Binding a small, acidic protein poses a chemical problem: polar groups stripped of water need new partners, while the limited nonpolar surface must be closely fitted. The target here was a ferredoxin from Candidatus Woesearchaeota, and the binder was a nanobody.

Target sequence: MGAVKFKDTVIPVEDGEPIRDACEQLGVPFGCRSGLCGTCMITIEEGENNLTELTPEEESMDRDRKHRLACQTQIRQNSITITFDEV

Starting nanobody: QVQLQESGGGLVQAGDSLRLSCTTSGSISSFYLVGWFRQAPGEEREFGASILYSGRTVYADSVKGRFTISRDNAKNTVYLQMNSLKAEDTAVYYCAAGELNEETRTLKYEYWGQGTQVTVSS

Predicted starting complex, target first:
């Protein structure tokens, strides 16, 4: 059982599951239905190795292990701590 | 002040083509990317296509193969070539420019045009 953490808020995410819904609950902006516009960019403060590999979509947007697209990313195991540009 | 101005919208028939233009007041190479969004009445704004500073292009599945984004840096203009238009492509099309926050490396679409109407009748 993993989690996505932002400030004092912790949202559980099962191993192997996408982080999109948890990130949306935390306030990460999702500006498009395709997941390709880039607005869902997040920074991984801790636990970047707990995530799945970068997708081709993330590579095309010049992402790296600490700078992910929330709509493209799944938790392999354990937890991550994120930051993002709040509105 | 960065300003974006869309042009090229109009009324066309299903199956027709249309080319939208987005002209920027600043150098388009200074943006991380420029993209096109669209919004039909009563619906959420939807990503269509973008072109990154590197020239790499990204398309939503709904338009892939029919729309082509391109740019002309000398004219500070980004184009959206829309082919095989369908009634469901009817929307206001917005040009937007995104900048990458250097500290957080996150994208924000800071600049938006006023939109241009595209109407596809069947």
């Amino acid at each position: 059982m993993g989690a996505v953490k932002f400030k004092d808020t912790v949202i559980p995410v099962e191993d192997g599951e996408p982080i999109r819904d948890a990130c949306e609950q935390l306030g990460v902006p999702f500006g498009c239905r395709s997941g390709l516009c880039g607005t869902c960019m997040i920074t991984i403060e801790e636990g970047e190795n707990n995530l799945t590999e970068l997708t081709p979509e993330e590579e095309s947007m010049d992402r790296d292990r600490k700078h992910r697209l929330a709509c493209q990313t799944q938790i392999r195991q354990n937890s991550i701590t994120i930051t993002f540009d709040e509105v | 002040q960065v300003q974006l101005q869309e042009s090229g919208g109009g009324l066309v028939q299903a199956g027709d083509s249309l080319r939208l233009s987005c002209t920027t007041s600043g150098s388009i190479s200074s943006f991380y990317l420029v993209g096109w969004f669209r919004q039909a009445p009563g619906e959420e704004r939807e990503f269509g296509a973008s072109i990154l500073y590197s020239g790499r292009t990204v398309y939503a599945d709904s338009v892939k193969g029919r729309f082509t984004i391109s740019r002309d840096n000398a004219k500070n203009t980004v184009y959206l070539q829309m082919n095989s238009l369908k009634a469901e492509d009817t929307a206001v099309y917005y040009c937007a420019a995104g900048e990458l926050n250097e500290e957080t490396r996150t994208l924000k679409y800071e600049y938006w045009g006023q939109g241009t109407q595209v109407t596809v009748s069947s």

All structures and binding outcomes were computed, not measured. Residues were numbered sequentially along each chain, without an antibody numbering scheme. Each variant was made from, and compared with, the best nanobody so far, called the parent sequence.

The Y53->F (CDR2) and Y109->S (CDR3) changes together compromised predicted affinity. Both removed a tyrosine hydroxyl, and the second also a ring. Neither the starting nanobody nor this variant was placed reliably on the target, so contacts offered no explanation.

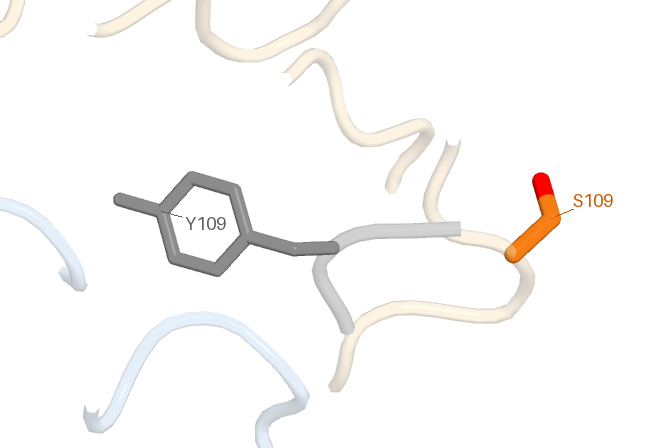
Y109->S, with no target residue near enough to draw; close-ups show old side chains in gray, new ones in orange and target residues in blue. Only one of the repeated predictions is pictured each time, with dashes for its possible hydrogen bonds; only those that persist from model to model count as bonds in the text.

The consequence of G98->Y in CDR3 was strengthened predicted binding. A credible complex emerged, with the tyrosine lying against target G38 and hydrogen-bonding to target T39 and the C37 backbone. A ring can approach closely where the target has a glycine, and this one probably anchored the nanobody. The variant became the parent sequence.

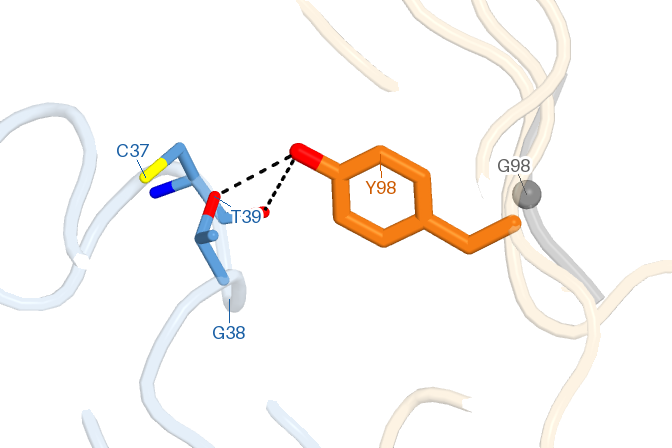
G98->Y beside target C37, G38 and T39.

For the variant combining Y32->F (CDR1) with Y98->Q, R105->K and L107->F (CDR3), modelled binding was weaker than that of the parent sequence, and the binding mode became uncertain. Besides replacing the new tyrosine, it altered Y32, which had hydrogen-bonded to the target M61 backbone, R105, which had paired with target D64, and L107, which had rested on target T39 and V87. No single change could be blamed.

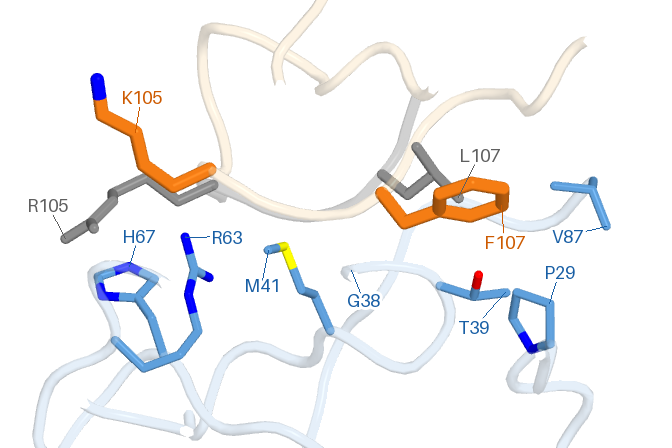
R105->K and L107->F near target T39, R63, H67 and V87.

The variant with Y98->N and N101->R, both in CDR3, was classed as strongly affinity-reducing in the prediction, with no dependable docking. Asparagine lacked the ring that had covered target G38. Arginine might have complemented target D85, but was much longer than the asparagine that had hydrogen-bonded there.

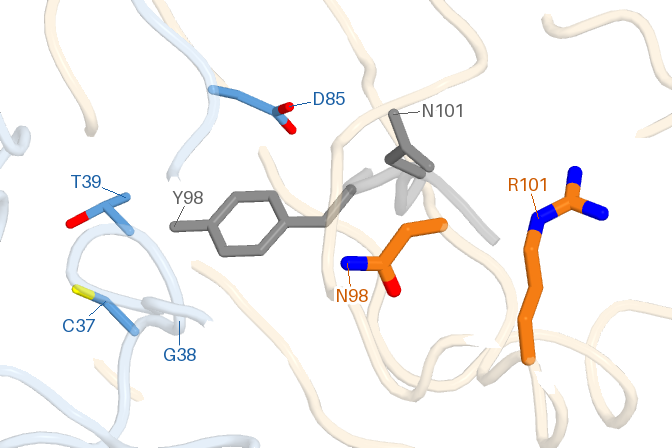
Y98->N and N101->R near target C37, G38, T39 and D85.

Y59->G (CDR2) with R105->L lowered predicted affinity and left the complex ill-defined. Y59 had only grazed target L36, although glycine could have loosened the nanobody backbone. Leucine could not reproduce the arginine's polar side-chain contacts around target D62, D64 and H67.

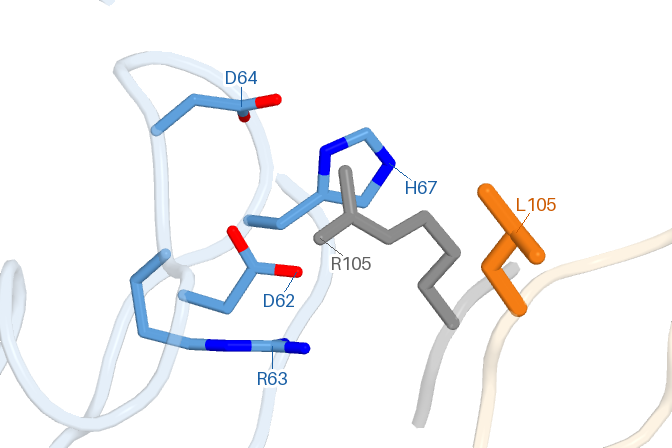
R105->L, overlaid on the earlier pose, near target D62, R63, D64 and H67.

The result of R56->K (CDR2) and R105->Y was stronger computed binding, and both were carried forward. K56 kept a hydrogen bond to the target E59 backbone and formed a salt bridge with target D62, which binder L52 and S54 now also engaged. Y105 simply lay against target H67, giving up the D64 salt bridge but removing a positive charge near target R63. Either change could have helped.

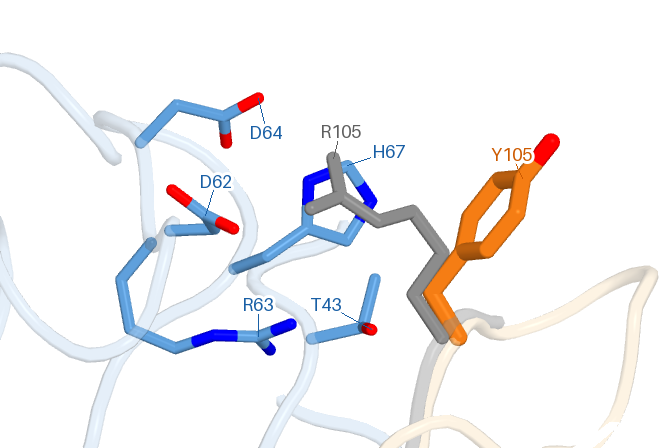
R105->Y near target T43, D62, R63, D64 and H67.

With L52->I (CDR2) and Y98->K, predicted binding was far weaker than that of the parent sequence, and no reliable complex formed. Isoleucine moved the branch point of a side chain fitted against target M61 and D62, while lysine put a flexible, charged chain at the uncharged target C37–T39 segment.

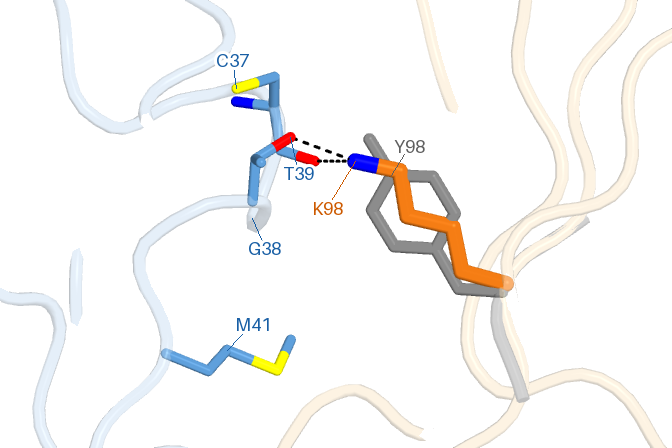
Y98->K near target C37, G38, T39 and M41.

The L33->I (CDR1) and L107->F pair was predicted to be strongly affinity-reducing, and its placement was uncertain. L33 had skimmed target C37 and M61, and L107 had sat against target T39 and M41. Both replacements remained hydrophobic, which suggested a problem of shape.

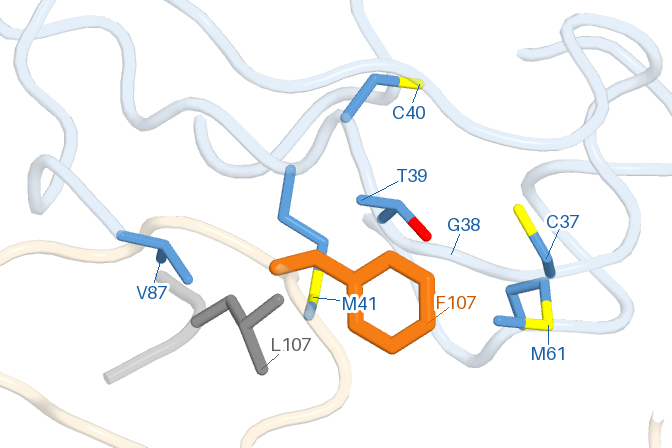
L107->F, overlaid on the earlier pose, near target T39, M41 and V87.

N101->S with Y105->V boosted predicted affinity, giving the next parent sequence. The smaller residues preserved the hydrogen bond to target D85 and the packing on target H67, respectively. Binder T104 gained contact with target F84, while T106 lost its bond to target D85, so the contacts explained the gain only partly.

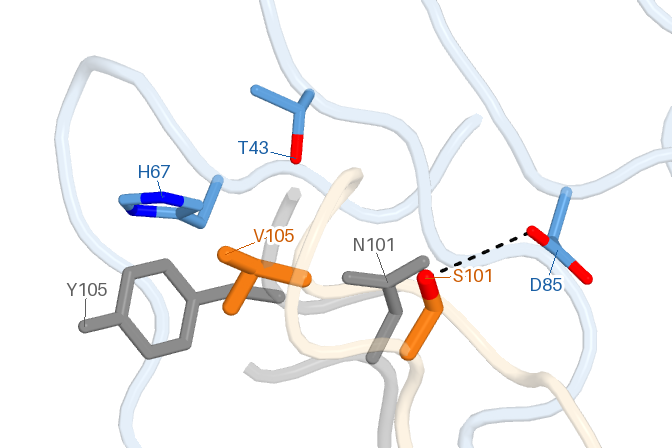
Y105->V and N101->S near target T43, H67 and D85.

The consequence of Y59->L and K108->Y (CDR3) was greatly weakened predicted binding, without a trustworthy pose. Both original residues were peripheral, Y59 beside target L36 and K108 beside target D85 and V87. Losing a positive charge near that aspartate may have mattered, but such light contacts hardly explained the drop.

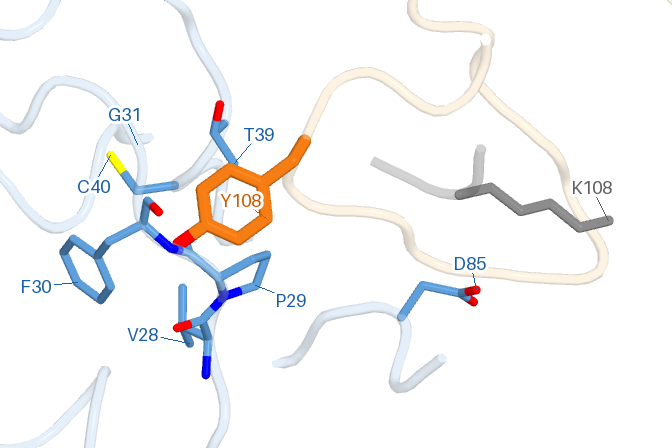
K108->Y, overlaid on the earlier pose, near target P29, F30, T39 and D85.

The variant carrying L52->F and V58->T (CDR2) with Y98->W and L100->I (CDR3) was modelled to bind far more weakly than the parent sequence. Tryptophan touched target T39 but lost the tyrosine's hydrogen bonds, and F52 contacted target G38 and M61, leaving D62. T58 traded packing on target L36 for a bond to its backbone, while I100 stayed on target M41. Binder Y32 and framework F37 lost target M61 and C37, respectively, suggesting that the larger rings disturbed the fit.

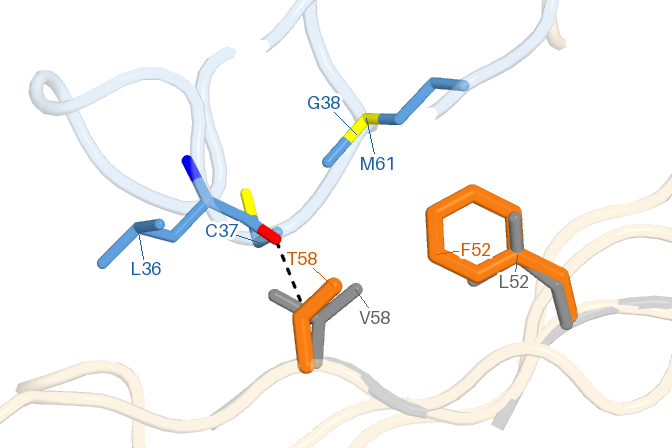
L52->F and V58->T, with the earlier binder overlaid on the new pose, near target L36, C37, G38 and M61.

Y53->S with V105->K was classed as affinity-enhancing in the prediction, and both changes were retained. Position 53 made no lasting contact either way. Lysine packed on target H67 as valine had, presumably through its aliphatic stem, and binder T106 gained contact with target T43. These small differences left the cause unclear.

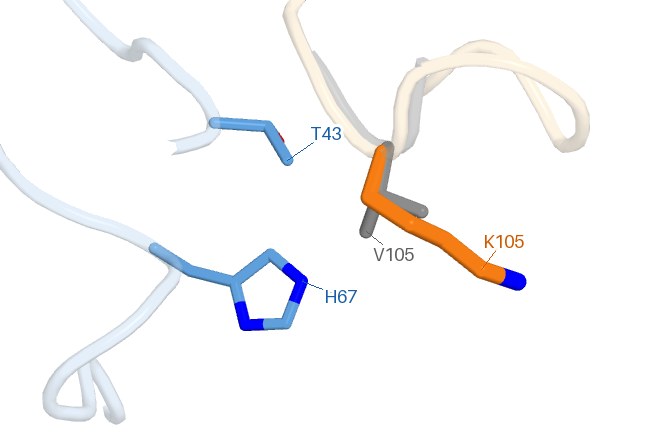
V105->K near target T43 and H67.

Y98->Q with T104->N (CDR3) severely compromised predicted affinity. Glutamine hydrogen-bonded to target T39 and the C37 backbone, and N104 kept the bonds to target T43 and D85. However, position 104 no longer packed on target T83 and F84, and binder Y32 lost its bond to target R63. Hydrogen bonds apparently could not replace nonpolar bulk at one or both changed positions.

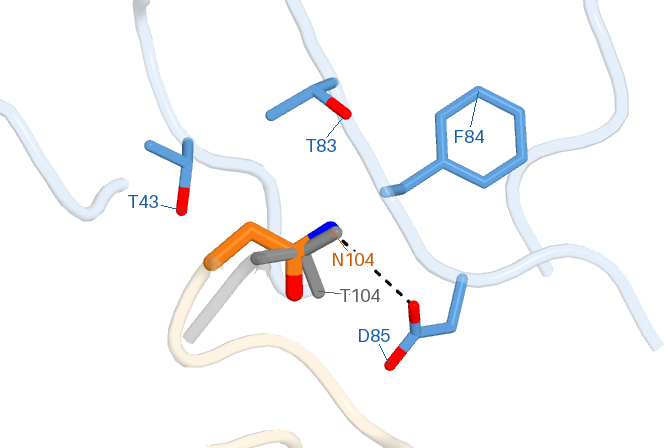
T104->N near target T43, T83, F84 and D85.

The joint result of V58->I, L100->V, T104->Y and E110->A (CDR3) was strengthened predicted binding, and all entered the parent sequence. I58 extended its reach from target L36 to S60 and M61, and V100 remained on target M41. Y104 spread across target T83, F84 and D85, keeping its backbone bond to target T43, while binder T106 regained its bond to target D85. A110 removed a peripheral negative charge. Broader packing plausibly helped, although some contacts elsewhere were lost and no change was tested alone.

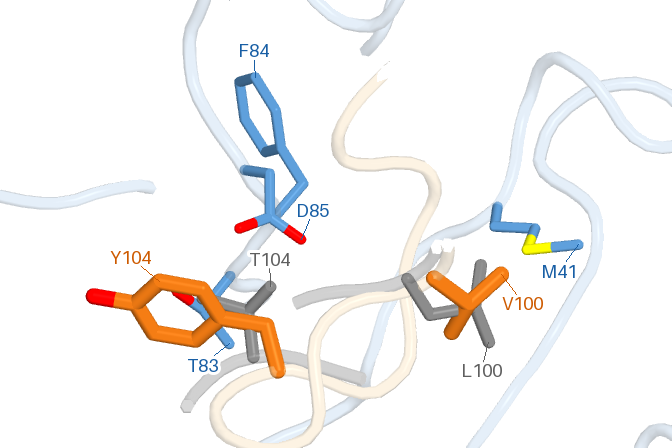
T104->Y and L100->V near target M41, T83, F84 and D85.

For Y59->V with S101->N, computed binding was much weaker than that of the parent sequence. Valine lost the faint contact with target L36. Asparagine still bonded to target D85, but binder Y104 left target F84 and D85, and T106 lost its bond to the D85 backbone. Though tolerated earlier, asparagine may have crowded the remodelled loop.

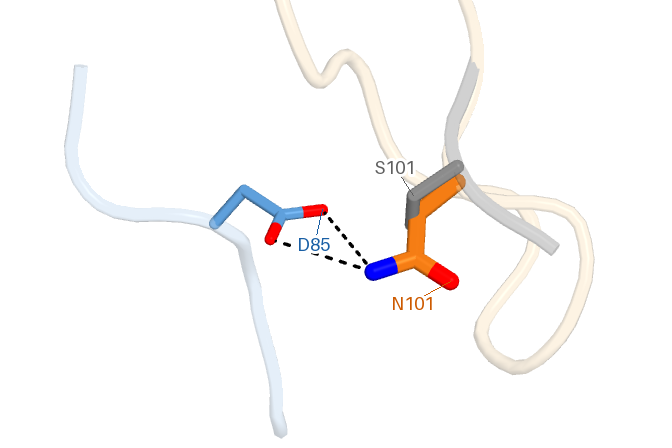
S101->N beside target D85.

The combination of L33->I, L52->W, Y59->L and S101->G was predicted to be strongly affinity-reducing, with no well-defined complex. It reshaped both leucines resting on target M61, replaced the tyrosine near target L36 and removed the hydroxyl bonded to target D85. Their individual effects could not be separated.

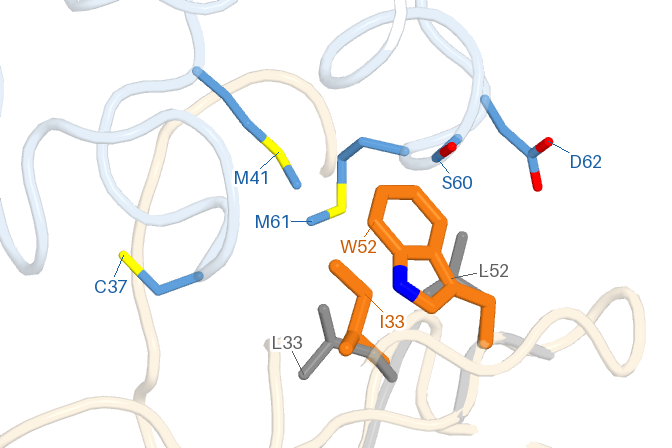
L52->W and L33->I, overlaid on the earlier pose, near target C37, M41, M61 and D62.

Y98->E with S101->R sharply reduced predicted affinity, and docking became unreliable. Glutamate replaced the ring on target G38 with a charge that is costly to bury. Arginine again offered the opposite charge to target D85, but perhaps could not fit where serine had.

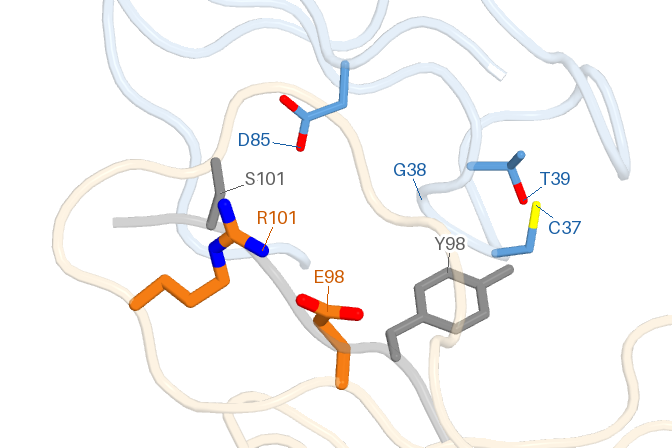
Y98->E and S101->R near target C37, G38, T39 and D85.

The consequence of K105->P and T106->I (CDR3) was greatly weakened modelled binding, with no settled pose. Proline restricts the backbone and lacks an amide hydrogen, which could have disrupted the backbone bond to target R63. Isoleucine removed the hydroxyl available to target D85 and added bulk against target M41, I42 and F84.

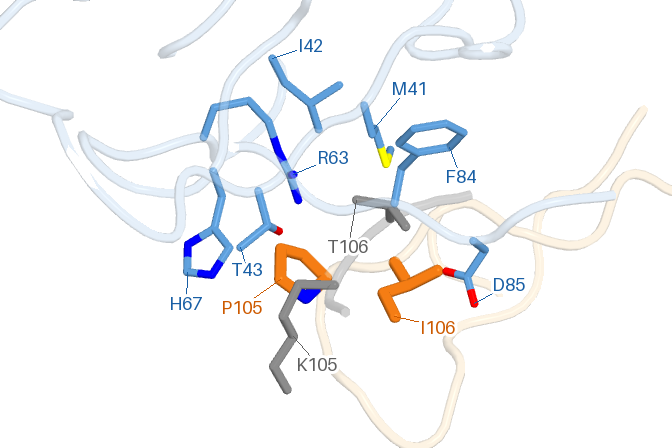
T106->I and K105->P, overlaid on the earlier pose, near target M41, I42, R63, F84 and D85.

The best design was therefore the variant that introduced I58, V100, Y104 and A110. It also carried S53, K56, Y98, S101 and K105, and had a well-defined modelled interface, with predicted binding far stronger than at the start.

Final nanobody: QVQLQESGGGLVQAGDSLRLSCTTSGSISSFYLVGWFRQAPGEEREFGASILSSGKTIYADSVKGRFTISRDNAKNTVYLQMNSLKAEDTAVYYCAAYEVSEEYKTLKYAYWGQGTQVTVSS

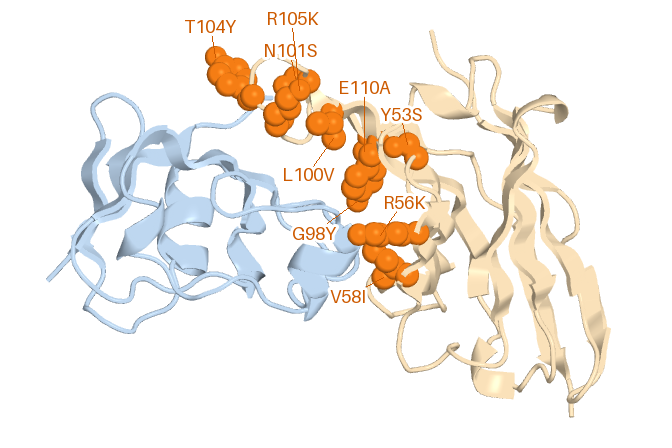
The final complex, with the target in pale blue, the binder in pale orange and side chains differing from the start as orange spheres.

For this target, the predictions favored tyrosine at binder position 98, supplying both a ring and hydrogen bonding to target C37–T39. This was the only change tested alone, and every variant replacing that tyrosine fared worse. They also favored close nonpolar cover of target L36, C37, M41 and M61, shared among binder Y32, L33, L52, I58, V100 and framework F37 and F47. Target D62 was matched by binder S54 and the positive K56, target D85 by the small hydroxyl-bearing S101 and T106, and target T83 and F84 by the ring of Y104. Position 105 accepted varied side chains against target H67.

With the caveat that these changes always came in groups, the predictions disfavored arginine at binder position 101, proline at 105, isoleucine at 106, reshaping the leucines at 33, 52 and 107, and replacing Y59 despite its marginal contact.